# Side-chain swaps in a minibinder against an anti-sigma factor antagonist

The target was an anti-sigma factor antagonist from Cytophagales.

Target sequence: MKLTYTLEKENKAHFLFVKGDLIGDEVGPKLVELVSDAVNDGIKYFVVDLSEIRYISSSGIGLLITMLTKMRNAGGEVYLTSPSEHVKKLLIITKLNNIFTVFESIEEAKSKI

Starting binder sequence: SLLEEIVKLLQELSELDDYEELANVFRLHARVFIYLVQKIFELKQSKEEDAKEKLKEYKRYLRIVKKAFEKVLDRIIREFYEEENQ

Predicted structure:
């Protein structure tokens, strides 16, 4: 299923809601651009909601890491929210749960902003 | 250089056939990938005289490491989904 997204801009954070398969395809460069725009706007928190994501490829993981690195280089942070049980297990087996800050819900992430 | 040796090592490690060994080494691929992305970002904003040449070199390393990173992770993801379907 092709990746689609919605971006909601709030005062302290941008919220990116993604749906479909996170596979680092033609939409990937656009997502990196959204992070760059957030950095340029002085945003310190970029939240990626995974509640509608069914599948993440290696290219999709690389995309998330690129977004994280760009935010952290500017003194900000990327939070992942609402991963499915399968996605959570994938993050654990790959040790990426030590790199990303993951919340069970978007509400939980908002409490840390 | 030490970085070039590390990049070559990551390519070699990406060829491992053992799933558990690949899972153990993947953290190294991820860390070097992050480092290269960060250095490229810094070099793009640098006014140092040799920044343009360093940028070319680091972009080359990034392409190599990204390919190795994805190869290792594809193997881990494939094995993970096969186990979940049993």
């Amino acid at each position: 299923m092709k990746l689609t997204y919605t971006l909601e801009k709030e005062n302290k954070a941008h919220f990116l809601f993604v749906k479909g398969d996170l596979i680092g395809d033609e939409v990937g460069p656009k997502l990196v651009e959204l992070v760059s725009d957030a950095v340029n706007d002085g945003i310190k928190y970029f939240v990626v909601d995974l509640s509608e994501i069914r599948y993440i490829s290696s290219s999709g993981i690389g995309l998330l890491i690129t977004m994280l690195t760009k935010m952290r280089n500017a003194g900000g942070e990327v939070y992942l929210t609402s991963p499915s049980e399968h996605v959570k297990k994938l993050l654990i087996i790959t040790k990426l749960n030590n790199i990303f800050t993951v919340f069970e819900s978007i509400e939980e992430a908002k409490s840390k902003i | 250089s030490l970085l070039e040796e590390i990049v070559k090592l990551l390519q070699e490690l990406s060829e491992l056939d053992d799933y558990e060994e690949l899972a153990n080494v993947f953290r190294l691929h991820a860390r070097v990938f992050i480092y290269l992305v960060q250095k490229i970002f810094e070099l793009k904003q640098s006014k140092e005289e040799d920044a343009k040449e360093k940028l070319k070199e680091y972009k080359r390393y990034l392409r190599i490491v990204k390919k190795a990173f994805e190869k290792v992770l594809d193997r881990i993801i494939r094995e993970f989904y096969e186990e979940e379907n049993q």

Every structure and binding outcome described here came from computation, and none was measured in an experiment.

## Trial 1: Val37 to Gln

The binder's Val37 to Gln variant showed better predicted binding than the start. On binder helix 2, valine had reached only target Thr69, whereas the longer glutamine lay against Thr66 and Thr69 and hydrogen-bonded to both. This variant became the template, the best design so far and the basis for further swaps.

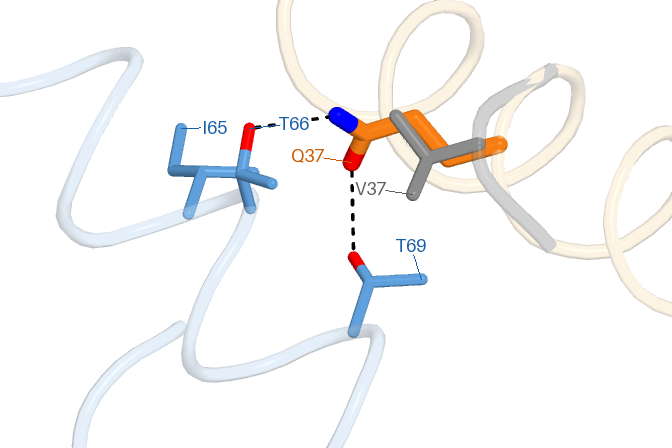
Val37 to Gln beside target Ile65, Thr66 and Thr69, with the old side chain gray, the new one orange and target residues blue. Each close-up shows one of several predicted models, with close polar atoms joined by dashes; a bond that most other predictions lack is treated as absent in the text.

## Trial 2: Gln37 to Ala

With Gln37 to Ala, the binder was predicted to bind less avidly. Alanine still touched target Thr69 but gave up Thr66 and the hydrogen bonds, suggesting that it was too short for this site. The template kept Gln37.

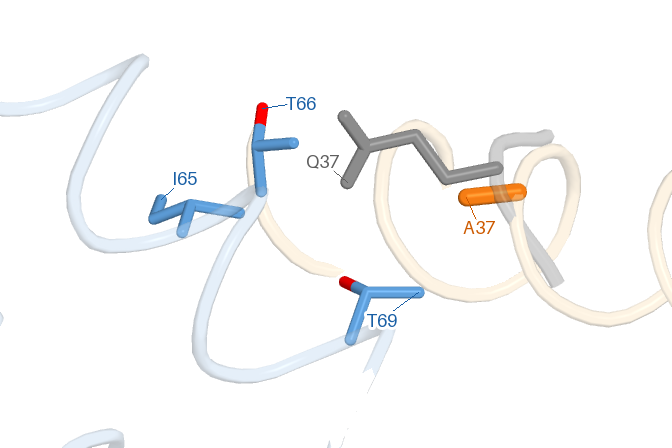
Gln37 to Ala beside target Ile65, Thr66 and Thr69.

## Trial 3: Phe26 to Ala

The computed verdict on Phe26 to Ala was improved binding. The ring on helix 2 had rested against target Thr94 and Leu96, while alanine only grazed Thr94. Other contacts also disappeared, including the hydrogen bond from binder Gln37 to target Thr69. These losses did not explain the gain, though the ring may have crowded the site. Ala26 joined the template.

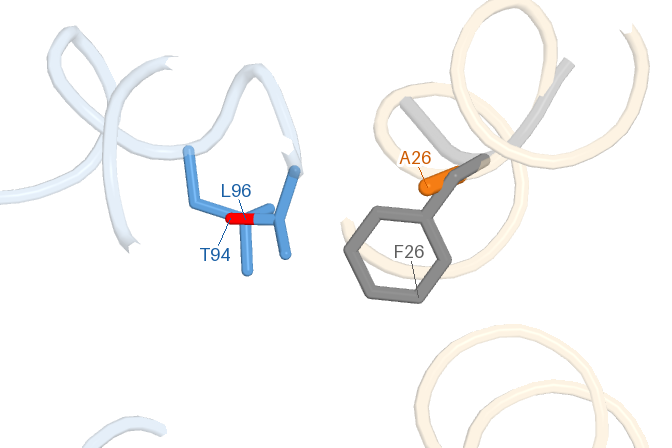
Phe26 to Ala near target Thr94 and Leu96.

## Trial 4: Phe41 to Thr and Glu70 to Leu

Incorporating Phe41 to Thr and Glu70 to Leu did not appreciably alter predicted affinity. On helix 2, threonine replaced the ring's packing against target Asn73 with a hydrogen bond. On helix 3, leucine met target Ser58 as glutamate had. Both positions seemed tolerant, although opposing effects could have cancelled. Neither swap was kept.

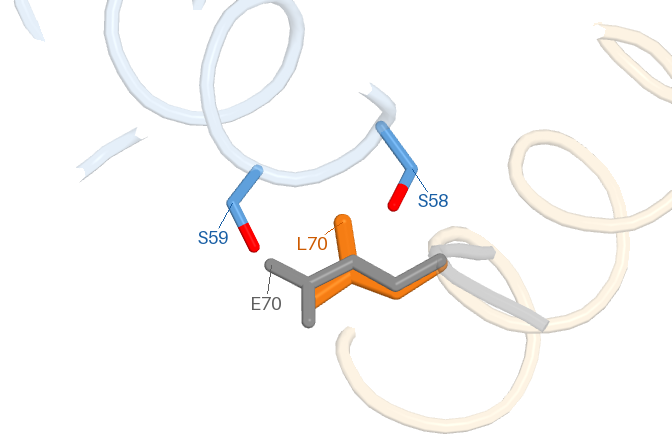
Glu70 to Leu near target Ser58 and Ser59.

## Trial 5: Arg27 to Glu

When Arg27 to Glu was evaluated, the binder was predicted to bind more strongly than the template. Arginine on helix 2 had hydrogen-bonded to the backbone of target Lys95. Glutamate instead lay against Lys95 and Ile99 and hydrogen-bonded to Asn98, while binder Arg31 and Ile34 gained contact with target Ile99. A negative charge plausibly suited the nearby lysine better than a positive one. Glu27 was carried forward.

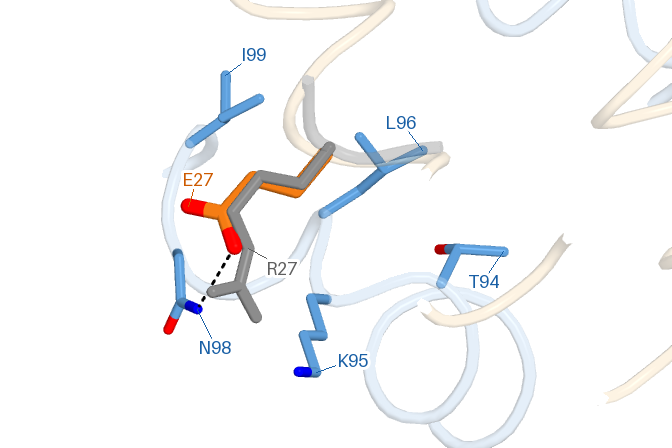
Arg27 to Glu with target Lys95, Asn98, Ile99 and their neighbors.

## Trial 6: Glu84 to Asp

The sequence containing Glu84 to Asp bound with about the same modelled tightness. On helix 3, the shorter acid traded packing against target His86 for a hydrogen bond to it, apparently an even exchange. The template retained Glu84.

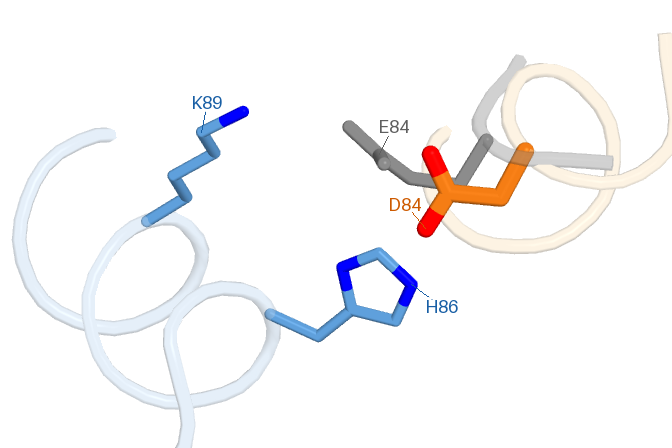
Glu84 to Asp near target His86 and Lys89.

## Trial 7: Ala23 to Val and Gln37 to Leu

The variant combining Ala23 to Val and Gln37 to Leu showed essentially unchanged predicted binding. Position 23 on helix 2 only brushed the target around Ile93, before and after. Leucine lost the hydrogen bond to target Thr66 but still lay against Thr66 and Thr69, whose methyl groups can accommodate a nonpolar neighbor. Neither swap was adopted.

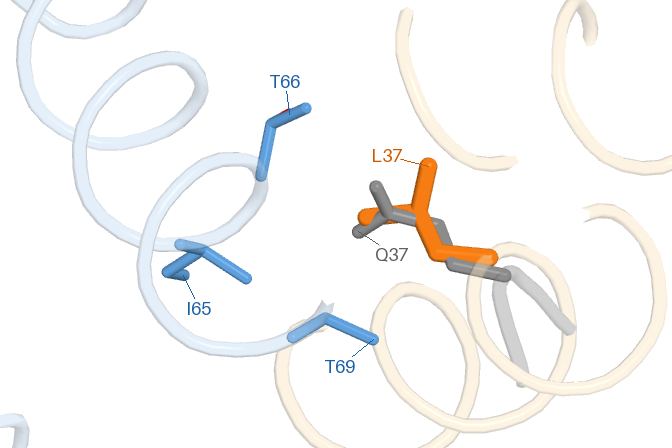
Gln37 to Leu beside target Ile65, Thr66 and Thr69.

## Trial 8: Leu73 to Gln and Phe80 to Gly

With Leu73 to Gln and Phe80 to Gly, both on helix 3, the binder was expected to bind far less avidly. Glutamine preserved leucine's contacts with target Ser58 and Ile61 and added a hydrogen bond to the Thr94 backbone. Glycine surrendered the ring's packing against target His86, Lys89 and Leu90.

Losing that ring, loosening the helix with glycine or burying a polar amide could each have been costly, but the paired swaps left their shares unresolved. The template stood.

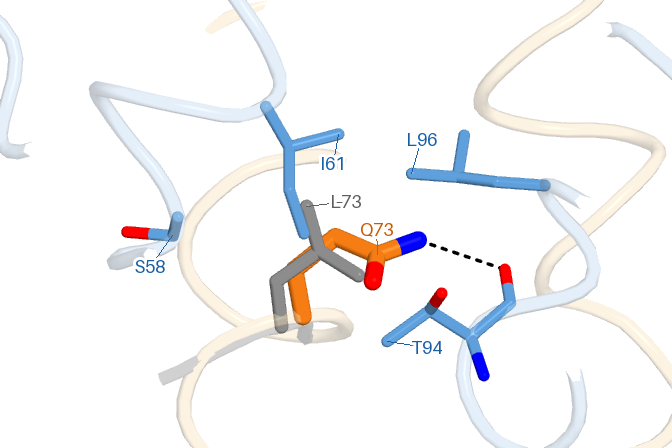
Leu73 to Gln among target Ser58, Ile61, Thr94 and Leu96.

## Trial 9: Gln37 to Leu

For Gln37 to Leu alone, the computed binding verdict was steady. Leucine again spanned target Thr66 and Thr69 without hydrogen bonding, and binder Phe41 picked up target Thr69 and Lys70. Since valine and alanine had both trailed glutamine, reaching Thr66 probably mattered more than polarity. Gln37 stayed.

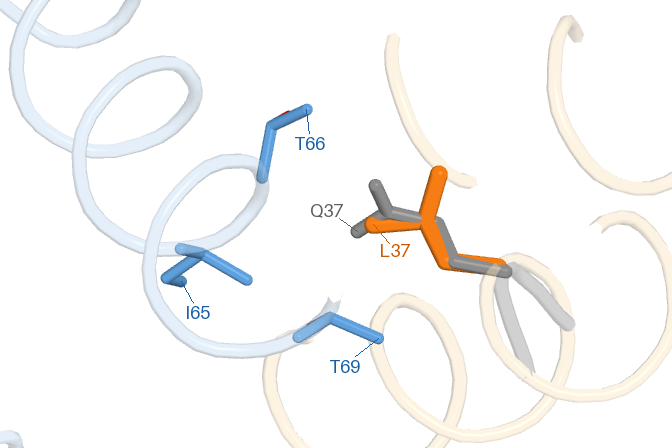
Gln37 to Leu with target Ile65, Thr66 and Thr69.

## Trial 10: Phe41 to His

Introducing Phe41 to His left predicted affinity about level. Histidine leaned on target Asn73 just as phenylalanine had, suggesting that a smaller, more polar ring served equally well beside this amide. The template kept Phe41.

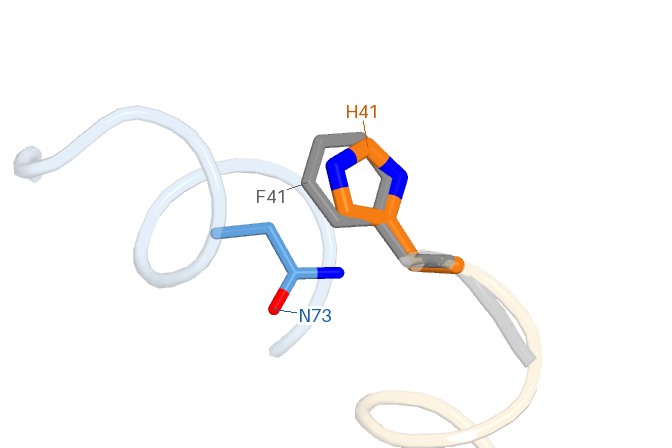
Phe41 to His next to target Asn73.

## Trial 11: Ala30 to Ile

On evaluation, Ala30 to Ile gave a binder predicted to bind about as strongly as the template. Alanine on helix 2 had scarcely reached target Ile65, Leu96 and Ile99, whereas isoleucine settled against Ile65 and Ile99. Contacts elsewhere were both gained and lost, perhaps offsetting the added hydrophobic packing. Ala30 remained.

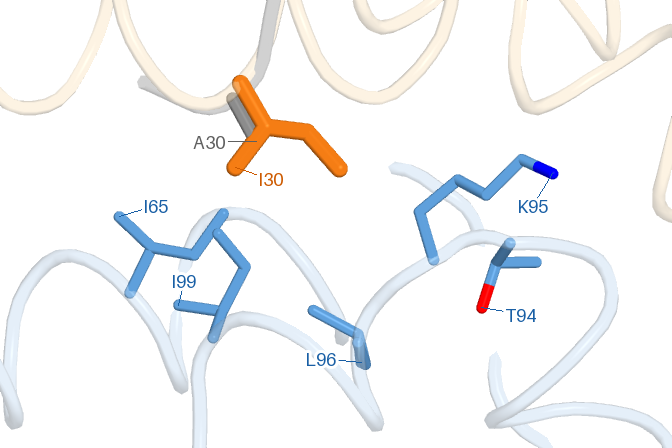
Ala30 to Ile facing target Ile65, Leu96, Ile99 and nearby residues.

## Trial 12: Ala30 to Asp

The sequence containing Ala30 to Asp was modelled as binding much more loosely. Aspartate touched target Ile99, placing a charge by the hydrophobic patch that alanine had skimmed. Because both nonpolar residues were tolerated here, the likely penalty was stripping water from a carboxylate without offering it a polar partner. The swap was dropped.

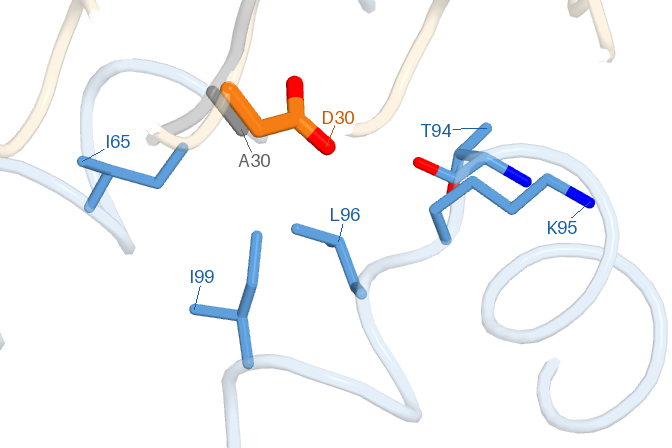
Ala30 to Asp facing target Ile65, Leu96, Ile99 and nearby residues.

## Trial 13: Glu5 to Lys

The Glu5 to Lys variant showed no clear change in predicted binding. Neither residue made lasting contact with the target from this site on helix 1, which probably explained why reversing the charge mattered so little. Glu5 was retained.

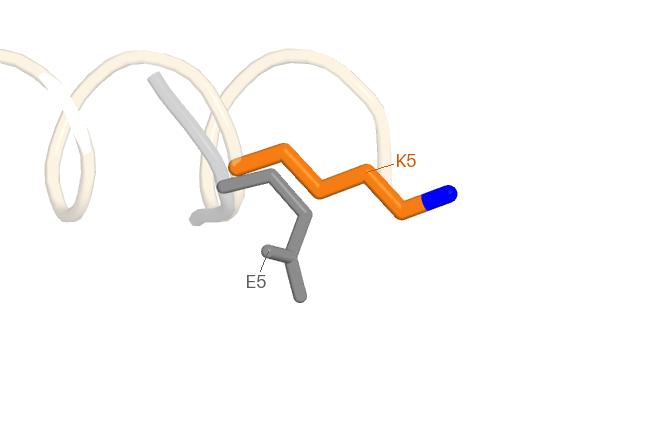
Glu5 to Lys, with no target residue near enough to draw.

## Trial 14: Glu70 to Ala

With Glu70 to Ala, the binder was expected to bind much as before. Glutamate had lain against target Ser58 and Ser59, while alanine only skimmed Ser58. Together with the earlier leucine variant, this suggested that the side chain contributed little. The template was unchanged.

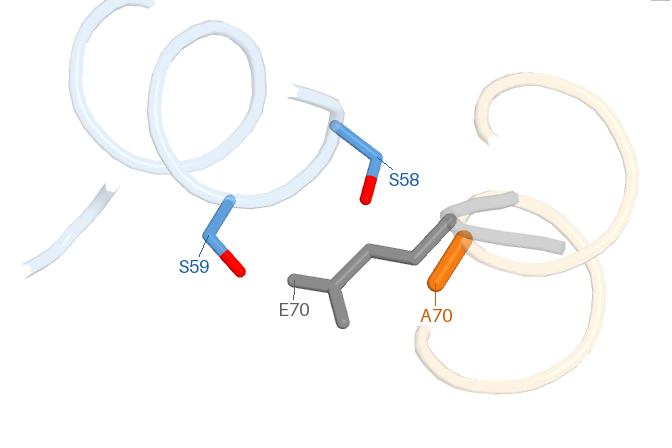
Glu70 to Ala near target Ser58 and Ser59.

## Trial 15: Leu73 to Gly

The computed verdict on Leu73 to Gly was worsened binding. Leucine had fitted against target Ser58 and Ile61, but glycine kept only a faint touch on Ser58. New hydrogen bonds from binder Glu70 to target Ser58 and Ser59 did not make up the difference. Lost packing and a more flexible helix were both plausible causes. Leu73 stayed.

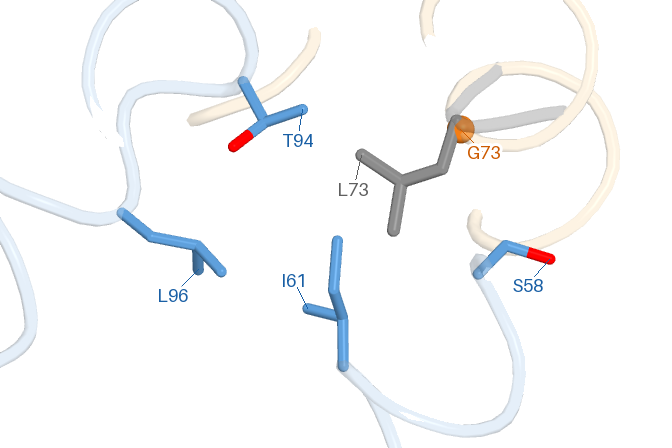
Leu73 to Gly among target Ser58, Ile61, Thr94 and Leu96.

## Trial 16: Ala23 to Gln and Phe69 to Met

Incorporating Ala23 to Gln and Phe69 to Met boosted predicted affinity. Position 23 remained peripheral, brushing target Ile93 and Lys95 instead of Ile93 and Thr94. On helix 3, methionine kept the ring's contact with target Ile65 but released Ile61 and Leu96.

Elsewhere, binder Gln37 regained its hydrogen bond to target Thr69, and binder Ile76 met target Ile93. Those shifts had also occurred in poorer variants, so the contacts offered no clear explanation, and neither swap could be credited alone. Both entered the template.

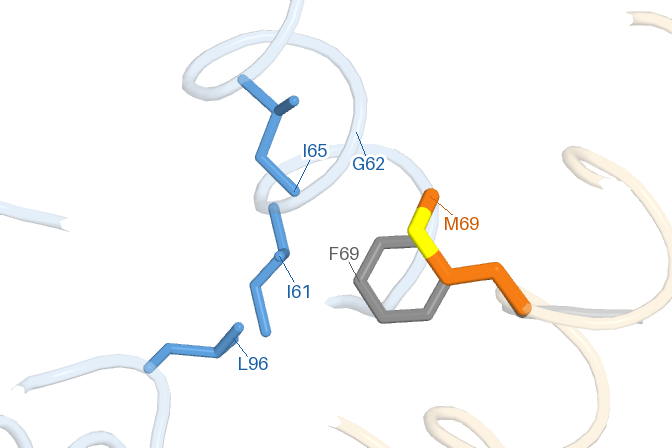
Phe69 to Met near target Ile61, Gly62, Ile65 and Leu96.

## Trial 17: Ile76 to Trp

When Ile76 to Trp was evaluated, the binder was predicted to bind more weakly than the template. Both side chains reached from helix 3 to target Ile93 and Thr94, so the contacts did not account for the decline, though the bulky indole may have fitted less comfortably. Ile76 was kept.

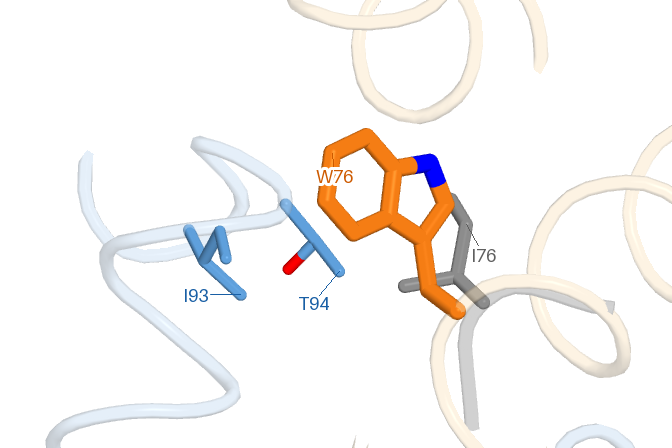
Ile76 to Trp beside target Ile93 and Thr94.

## The final design and what the target favors

The best design came from trial 16 and carried Ala23 to Gln, Phe26 to Ala, Arg27 to Glu, Val37 to Gln and Phe69 to Met. Its predicted binding was far better than that of the start, and its interface was modelled with confidence.

Final binder sequence: SLLEEIVKLLQELSELDDYEELQNVAELHARVFIYLQQKIFELKQSKEEDAKEKLKEYKRYLRIVKKAMEKVLDRIIREFYEEENQ

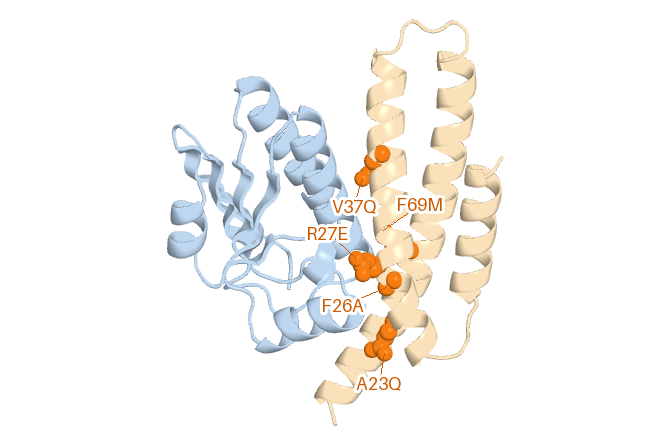
The final complex, with the target pale blue, the binder pale orange and side chains that differ from the start as orange spheres.

On binder helix 2, the predictions favored a small residue at 26, glutamate at 27 beside target Lys95 and Asn98, and a side chain at 37 long enough to span target Thr66 and Thr69, whether glutamine or leucine. On helix 3, they favored leucine at 73, isoleucine over tryptophan at 76, and methionine at 69 when paired with Gln23. Phe80 looked worth preserving, although its removal was never tested alone.

Several untested binder residues also carried the modelled interface. Hydrophobic Phe33 and Ile34 covered target Ile65, binder Ile77 and Tyr81 met target Tyr55, and binder Asp74 hydrogen-bonded to target Ser58. Binder positions 5, 41, 70 and 84 tolerated the swaps tried. The predictions argued against aspartate at 30, short side chains at 37, large aromatic rings at 26 or 76, and glycine in place of the packing residues of helix 3.